# Nanobody Workshop: One Epitope, One Change at a Time

The target is a VRR-NUC domain-containing protein from Bacteroidota, belonging to a family of nuclease-like domains. The binder is a nanobody, a single antibody domain whose three loops (CDR1, CDR2 and CDR3) usually do most of the gripping. Every structure and every effect on binding described here is computed, read from a structure prediction model's assessment of the interface, and none is measured.

Target sequence: MQKEKKQSEDKIQSDCYVWFHNTYPTLRGLLCYNLNNSKNKIDGARNKAKGLIAGRSDMVLYYQSKAFMIEFKTSDGVQSAGQKDWQWLVTSNGFQYHIIRSLPEFQSLILSILK

Starting nanobody sequence: QVQLQESGGGLVQPGGSLRLSCAASGLTSSIRNMGWFRQAPGKEREFVAMIRWSTGSTDYADSVKGRFTISRDNGKNTVYLQMDSLKPEDTAVYYCAALVVYYRSGGSEVYETSWGQGTQVTVSS

Here is the predicted structure of the unmutated complex.
């Protein structure tokens, strides 16, 4: 069911964040969660007026003057149109965009970045 | 891993036409989008047009809609930008861009933009 797939992305994201938080206490705060969804039309309009853009990456890691865009997906998850537009925007501005489908993938990425 | 080579720039009078080409080589299976950006002297680089590899769908900046057409060669990794009704305001270095994916050890997907060297377009009487 659709609800179970979304919870699975949430689970992957949560596991990755908790691992990062516990493993790198000196880097806490540099892995930022981007709230990209609104609960209703009124809330959505207010958030959009404050600069919320649908499709922004789930998380951003800031490290050594760089930013790394991180999108979480289930193993069969696909990007939305808004996520593809965001991907084009950030990569054309020189940022890397990463799709992460598991905790081990996230761990490998972080270890590569922190080298 | 993807190299982009532009051609077709030059000097043209207002109202004229030019056709830019961009040939991709290397790991061309990694390409997901191709497109064009431009940069006039003293200005930031701006989006012009793009074509999505999987669907063939296109998108254009408002300033060029109806005058510019992006297209892709069948069976090849070449894109074209047909520029008609050129104006002095179109004067810029035009850059080919490709959105590319590569896979890290551990299986994660990484997306970056590869850039060509640029080709000068000058619209002047």
């Amino acid at each position: 069911m659709q609800k179970e797939k979304k919870q699975s992305e949430d689970k992957i994201q949560s596991d990755c964040y908790v691992w990062f938080h516990n493993t790198y206490p000196t880097l806490r705060g540099l892995l930022c969660y981007n709230l990209n969804n609104s609960k209703n039309k009124i809330d959505g309009a207010r958030n959009k007026a404050k600069g919320l853009i649908a499709g922004r990456s789930d998380m951003v890691l800031y490290y050594q003057s760089k930013a790394f865009m991180i999108e979480f997906k289930t193993s069969d998850g696909v990007q939305s149109a808004g996520q593809k537009d965001w991907q084009w925007l950030v990569t054309s501005n020189g940022f890397q965009y990463h799709i992460i489908r598991s905790l081990p993938e996230f761990q490998s990425l972080i270890l590569s970045i922190l080298k | 891993q993807v190299q982009l080579q532009e051609s077709g720039g030059g000097l043209v009078q207002p109202g004229g036409s030019l056709r830019l080409s961009c040939a991709a080589s290397g790991l061309t299976s990694s390409i997901r989008n191709m497109g064009w950006f431009r940069q006039a002297p003293g200005k930031e680089r701006e989006f012009v047009a793009m074509i999505r590899w999987s669907t063939g769908s296109t998108d254009y900046a408002d300033s060029v809609k109806g005058r510019f057409t992006i297209s892709r060669d069948n069976g090849k990794n070449t894109v074209y930008l047909q520029m008609d009704s050129l104006k002095p305001e179109d004067t810029a270095v035009y850059y080919c861009a490709a959105l590319v994916v590569y896979y890290r050890s551990g299986g994660s997907e990484v997306y970056e933009t590869s850039w060509g060297q640029g080709t000068q377009v000058t619209v002047s009487s």

Residues are numbered sequentially along each chain, not by an antibody scheme.

In the starting model, the nanobody sits across two kinds of surface. One is helical, centred on the target's W88, where the binder's N33, F37, M50 and L99 all pack. The other is a strand edge, where the binder's E109 and Y111 pair backbone to backbone with the target's I99 and Y97. CDR3 supplies most of the contacts. Among them, the binder's R104 bonds to the target's S108 and S112, and T113 bonds to T91 and S92. From CDR2, R52 forms a salt bridge with the target's D85.

This design is the first incumbent. Each mutant is compared with the incumbent of the moment and replaces it only if it ranks better. Try to guess each answer before reading on.

## L99F

L99 lies in CDR3 and packs on the target's Q87, W88 and T91. Is binding to the target enhanced by the L99F mutant?

Prediction: No, diminished. The mutant ranks worse, and the incumbent stays. The model does not place F99 with confidence, so its new contacts cannot be read. A likely reason is size: phenylalanine is bulkier than leucine, in a spot that is already packed.

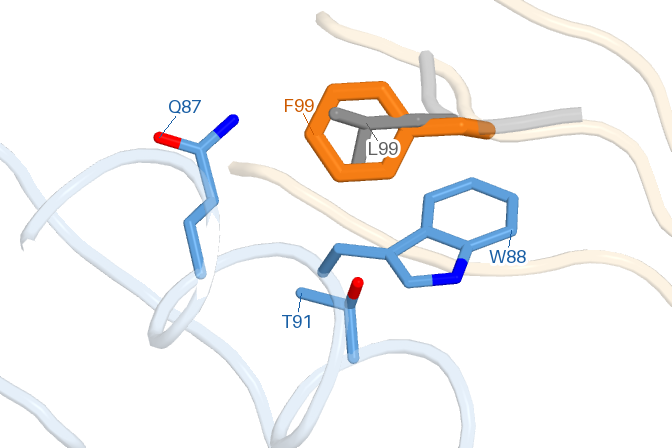
L99F, with the binder's old leucine in gray, the new phenylalanine in orange, and the target's Q87, W88 and T91 in blue. The close-ups each come from a single predicted structure, whose polar contacts are dashed; the text goes by what most predictions agree on, which may be fewer bonds.

## S108W

The binder's S108, late in CDR3, packs on the target's E105. Can you tell me whether S108W improves or worsens binding to the target?

Prediction: Worsens it. The incumbent is kept. No reliable position emerges for W108, but swapping a small side chain for the largest one probably asks for room that this part of the interface lacks.

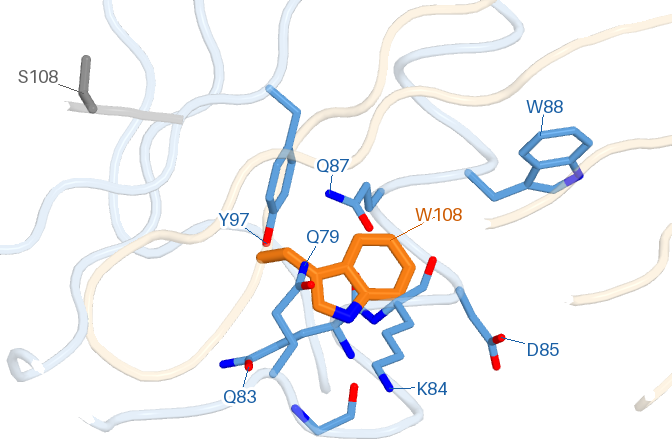
S108W laid onto the earlier design's pose, with target residues including Q83, D85, Q87 and W88.

## Y102W with Y111D

Two CDR3 tyrosines change together. Y102 hydrogen-bonds to the target's Q96. Y111 packs on the target's Q87, Y97 and I99, and also pairs with Y97 through the backbone. Is the double mutant going to bind the target worse?

Prediction: Yes, worse. The start remains the incumbent. Neither new side chain is placed confidently, and the pair cannot be separated. One plausible contributor is Y111D, which puts a charge where an aromatic ring had been packing.

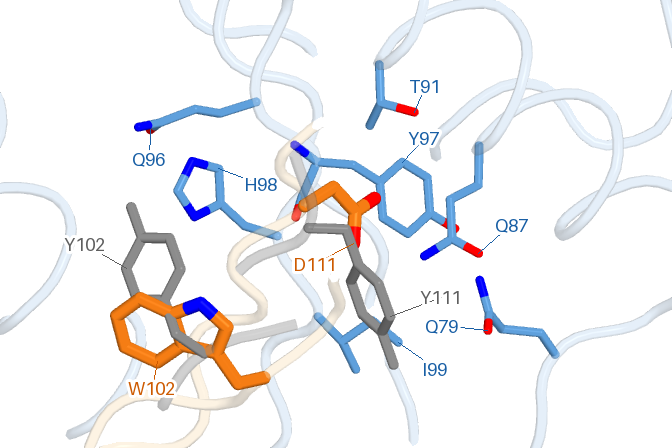
Y102W and Y111D laid onto the earlier design's pose, with target residues including Q87, Q96, Y97 and I99.

## G106D

G106 sits in the middle of CDR3, only grazing the target's E105 and S108. Does G106D leave binding unchanged?

Prediction: No, binding goes down. The incumbent holds its place. The contacts of D106 are unresolved, and the old ones were too slight to explain much. Perhaps the loop needs the freedom that glycine gives, which any side chain would reduce.

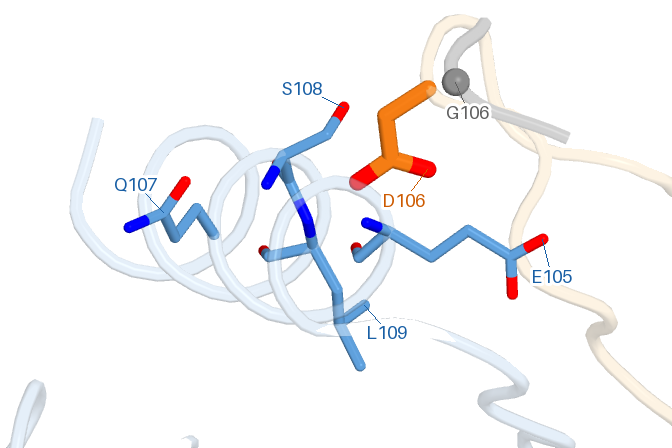
G106D laid onto the earlier design's pose, with the target's E105, Q107, S108 and L109.

## E109A

The binder's E109 does several jobs in CDR3: it pairs with the target's I99 through the backbone, packs on that same residue, and forms a salt bridge with the target's R101. Does E109A undermine what the incumbent already does well against the target?

Prediction: Yes, it undermines it. The mutant ranks worse and is set aside. The model gives no dependable view of A109, but alanine has no charge to offer R101, so loss of the salt bridge is the likely cost.

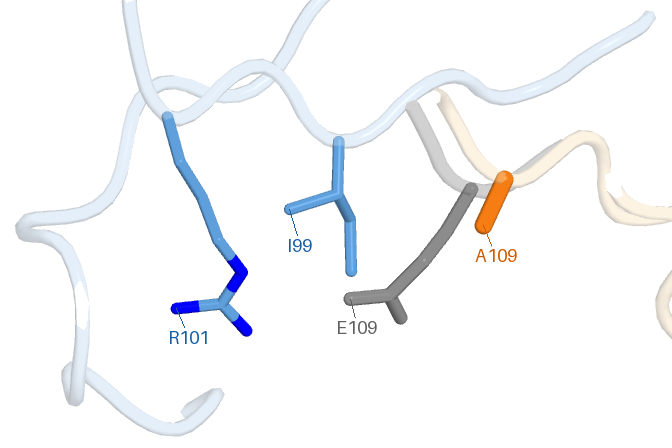
E109A, with the target's I99 and R101.

## Y111T

Y111 returns, this time alone. In the incumbent it still packs on the target's Q87, Y97 and I99 and pairs with Y97 through the backbone. Quick question: does Y111T make the binder bind the target better?

Prediction: No, it binds worse. The incumbent does not change. T111 has no trustworthy placement, though threonine is much smaller than tyrosine and has no ring, so it probably covers less of the target's surface.

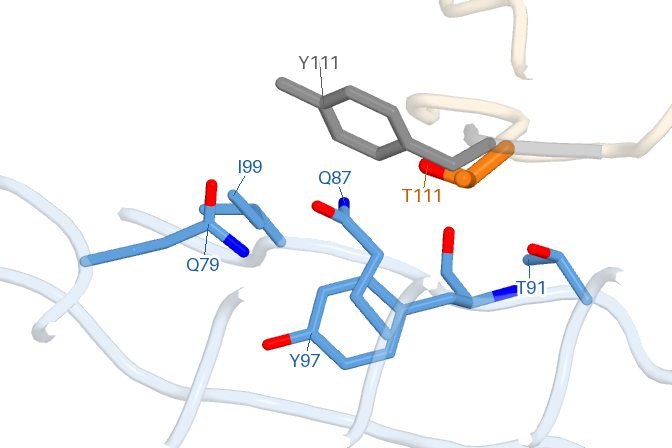
Y111T laid onto the earlier design's pose, with target residues including Q87, T91, Y97 and I99.

## N33A with G106R

N33, in CDR1, packs on the target's W88. G106, in CDR3, lightly brushes the target's E105 and S108. Is binding to the target enhanced by the mutant carrying both changes?

Prediction: No, diminished. The incumbent stays. Neither replacement is confidently positioned, and the two effects cannot be told apart. Alanine offers W88 less to pack against, which may be part of the loss.

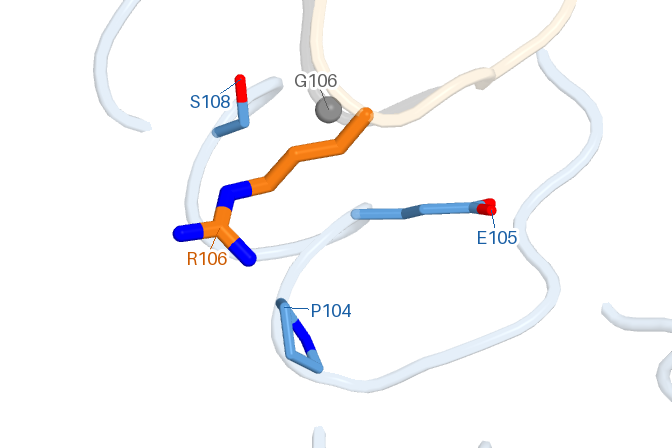
G106R, from the double mutant, with the target's P104, E105 and S108.

## L99I with Y111W

Both positions belong to CDR3. L99 packs on the target's Q87, W88 and T91, while Y111 packs on Q87, Y97 and I99 and pairs with Y97 through the backbone. Can you tell me whether this pair improves or worsens binding to the target?

Prediction: Worsens it. The start is still the incumbent. Both changes keep the side chains hydrophobic, and with no confident pose to inspect, the contacts do not show which one hurts, or why.

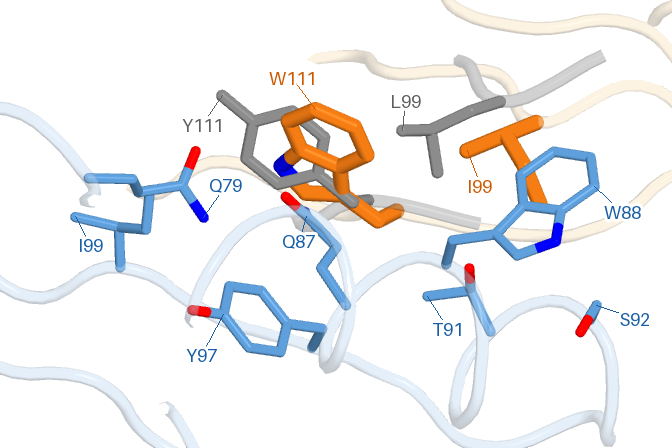
L99I and Y111W, with target residues including Q87, W88, Y97 and I99.

## G107S with E112D

G107 has only a faint contact with the target's E105. E112, further along CDR3, hydrogen-bonds to the target's Q96 and packs on it. Is the double mutant going to bind the target worse?

Prediction: Yes, worse. The incumbent survives. The new side chains are not reliably placed, and the blame cannot be divided. Aspartate keeps the charge of glutamate but is shorter, so it may reach Q96 less well.

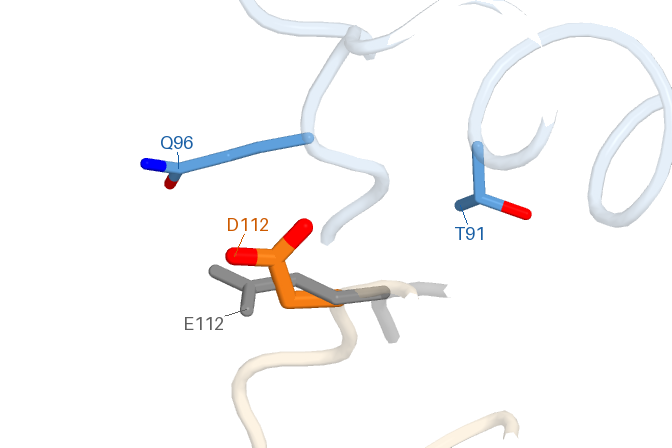
E112D, from the double mutant, with the target's T91 and Q96.

## R52L with G106V

R52, in CDR2, makes the salt bridge with the target's D85. G106 has its usual slight contact with the target's E105 and S108. Does this pair of changes leave binding unchanged?

Prediction: No, binding goes down. The incumbent is retained. The model is unsure where L52 and V106 go. Leucine cannot form a salt bridge, which may matter, but V106 changes at the same time and could be equally responsible.

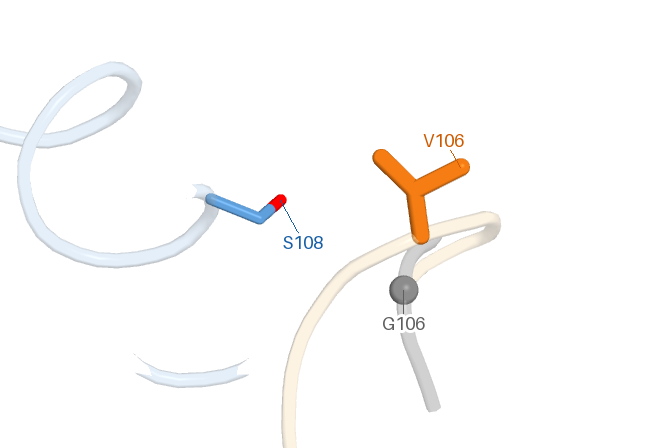
G106V, from the double mutant, with the target's S108.

## S108G with E109P

These CDR3 neighbors change together. The binder's S108 packs on the target's E105. E109 pairs with the target's I99 through the backbone, packs on it, and forms the salt bridge with R101. Does the double mutant undermine what the incumbent already does well against the target?

Prediction: Yes, it undermines it. The incumbent is unchanged. No clear contacts can be read for G108 or P109. Proline, like alanine before it, carries no charge for R101, which is a likely part of the loss, though the pair alone cannot prove it.

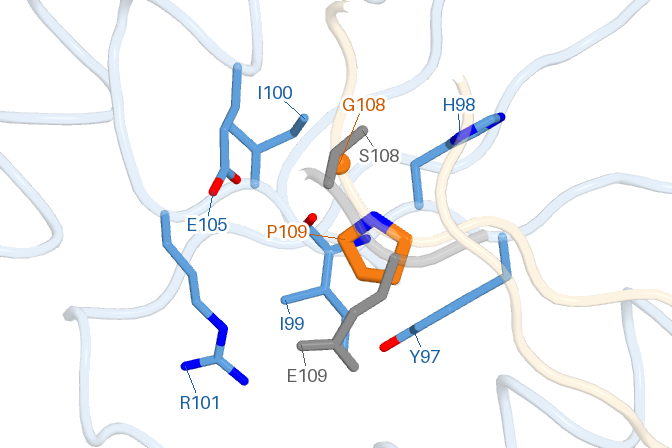
S108G and E109P laid onto the earlier design's pose, with target residues including I99, R101 and E105.

## R52N

R52 is now changed by itself, putting its salt bridge with the target's D85 at stake. Quick question: does R52N make the binder bind the target better?

Prediction: Yes, binding goes up. The mutant ranks better and becomes the new incumbent, so N52 is carried forward. N52 has no steady contact with the target, while the binder's R104 gains a hydrogen bond to the side chain of the target's S108. The contacts do not fully explain the gain, but the D85 salt bridge seems dispensable in the model.

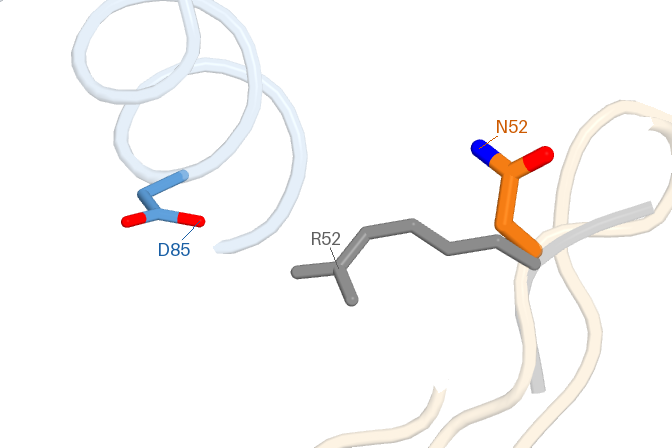
R52N, with the target's D85.

## M34V with S108G

On the N52 background, two more changes arrive. M34, in CDR1, makes only marginal contact with the target's W88. The binder's S108 packs on the target's E105. Is binding to the target enhanced by this double mutant?

Prediction: Yes, enhanced. It becomes the incumbent, and both changes are carried forward. V34 touches W88 as lightly as M34 did. G108 now hydrogen-bonds to the target's E105 through its backbone, and the binder's R104 packs on the target's S108. The small glycine may let the loop come close to E105, but the credit belongs to the pair.

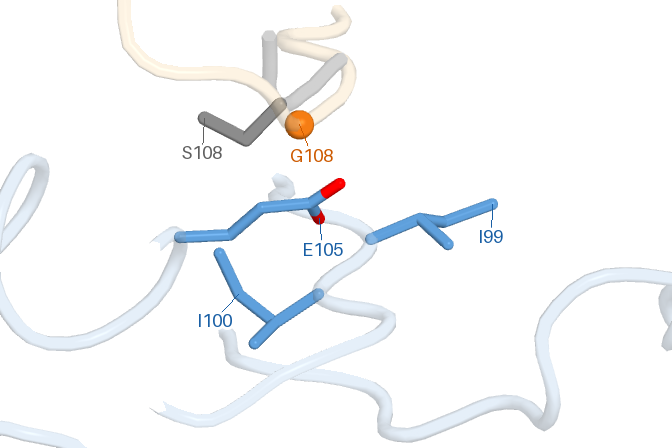
S108G, from the double mutant, with the target's I99, I100 and E105.

## L99T

In the current incumbent, L99 still packs on the target's Q87, W88 and T91. Can you tell me whether L99T improves or worsens binding to the target?

Prediction: Worsens it. The incumbent keeps L99. T99 still packs on W88 but loses Q87 and T91. Threonine is smaller and more polar than leucine, so it probably fills this greasy spot less well.

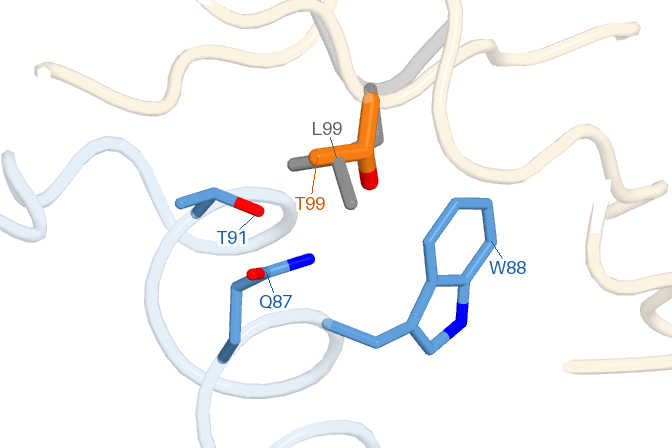
L99T, with the target's Q87, W88 and T91.

## T113M

T113, near the end of CDR3, is well bonded: its side chain hydrogen-bonds to the backbone of the target's T91 and S92 and to the side chain of T91, and it packs on both. Is the T113M mutant going to bind the target worse?

Prediction: No, better. M113 is carried forward in a new incumbent. The hydrogen bonds go, and the binder's E112 no longer packs on the target's Q96. In exchange, M113 packs on W88 as well as on T91 and S92. The likely reason is that a longer, hydrophobic side chain covers more of the surface around W88.

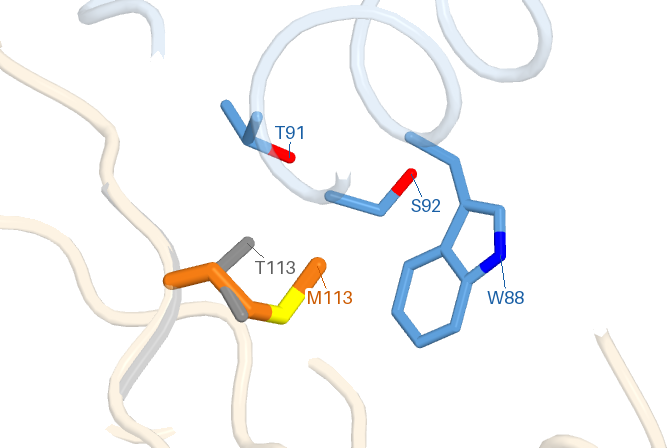
T113M, with the target's W88, T91 and S92.

## G108E

The binder's G108 hydrogen-bonds to the target's E105 through its backbone. Does G108E leave binding unchanged?

Prediction: No, binding goes down, and by a large margin. The incumbent stands. E108 has no confident placement, but it brings a negative charge close to the target's own negative E105, and repulsion is the likely trouble.

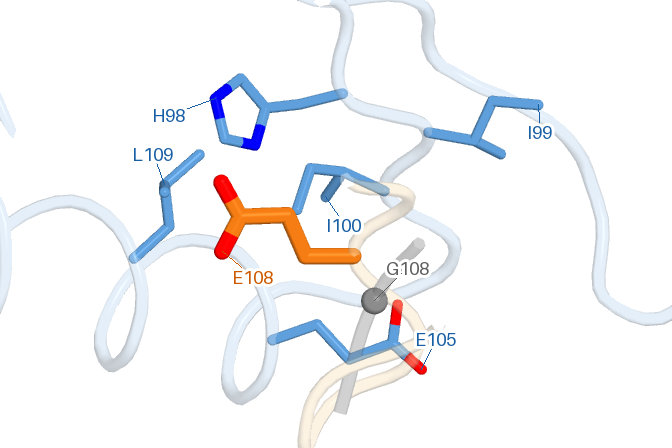
G108E laid onto the earlier design's pose, with target residues including I99, I100, E105 and L109.

## The best design

The overall best is the T113M mutant, which carries M34V, R52N, S108G and T113M together. It ranks far better than the start, though the model is only moderately confident in its interface.

Final nanobody sequence: QVQLQESGGGLVQPGGSLRLSCAASGLTSSIRNVGWFRQAPGKEREFVAMINWSTGSTDYADSVKGRFTISRDNGKNTVYLQMDSLKPEDTAVYYCAALVVYYRSGGGEVYEMSWGQGTQVTVSS

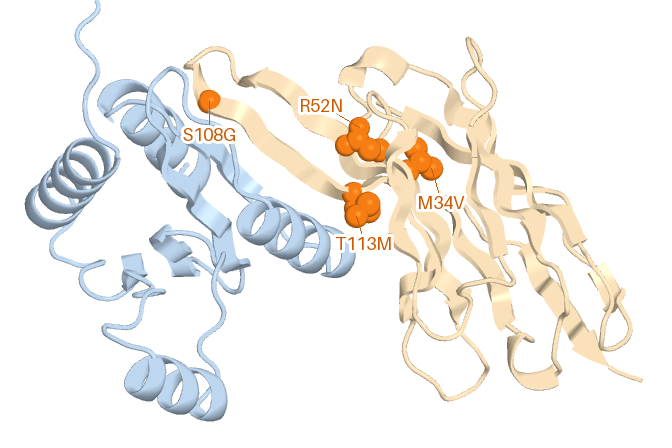
The whole final complex, with the target in pale blue, the binder in pale orange, and the side chains that differ from the start as orange spheres.

## What this target wants from a binder

The predictions favor a hydrophobic cluster around the target's W88. At position 99 they favor leucine: phenylalanine and threonine each rank worse alone, and isoleucine was tried only alongside Y111W. At 113, methionine outranks threonine despite the lost hydrogen bonds, so contact with W88 appears to be worth more there than polar bonding.

Along the strand edge, they favor an acid at 109, facing the target's R101, and tyrosine at 111, packing on Q87, Y97 and I99. E109A and Y111T each rank worse alone. Tryptophan at 111 remains an open question, since it came with L99I.

Near the target's E105, they favor something small and uncharged at 108. Tryptophan ranks worse and glutamate far worse, while glycine belongs to the winning line, though it entered with M34V. At 106, glycine looks best left alone: aspartate ranks worse by itself, and arginine and valine do so in pairs.

At 52, asparagine outranks arginine, so a salt bridge is not automatically worth keeping. Leucine there was seen only with G106V. The contacts of R104, V110, F37 and W115 recur in the final model, but none of these residues was changed, so their importance is inferred from contacts alone.

The things to avoid, then, are bulk or negative charge beside E105, lost packing around W88, and loss of the acid that faces R101.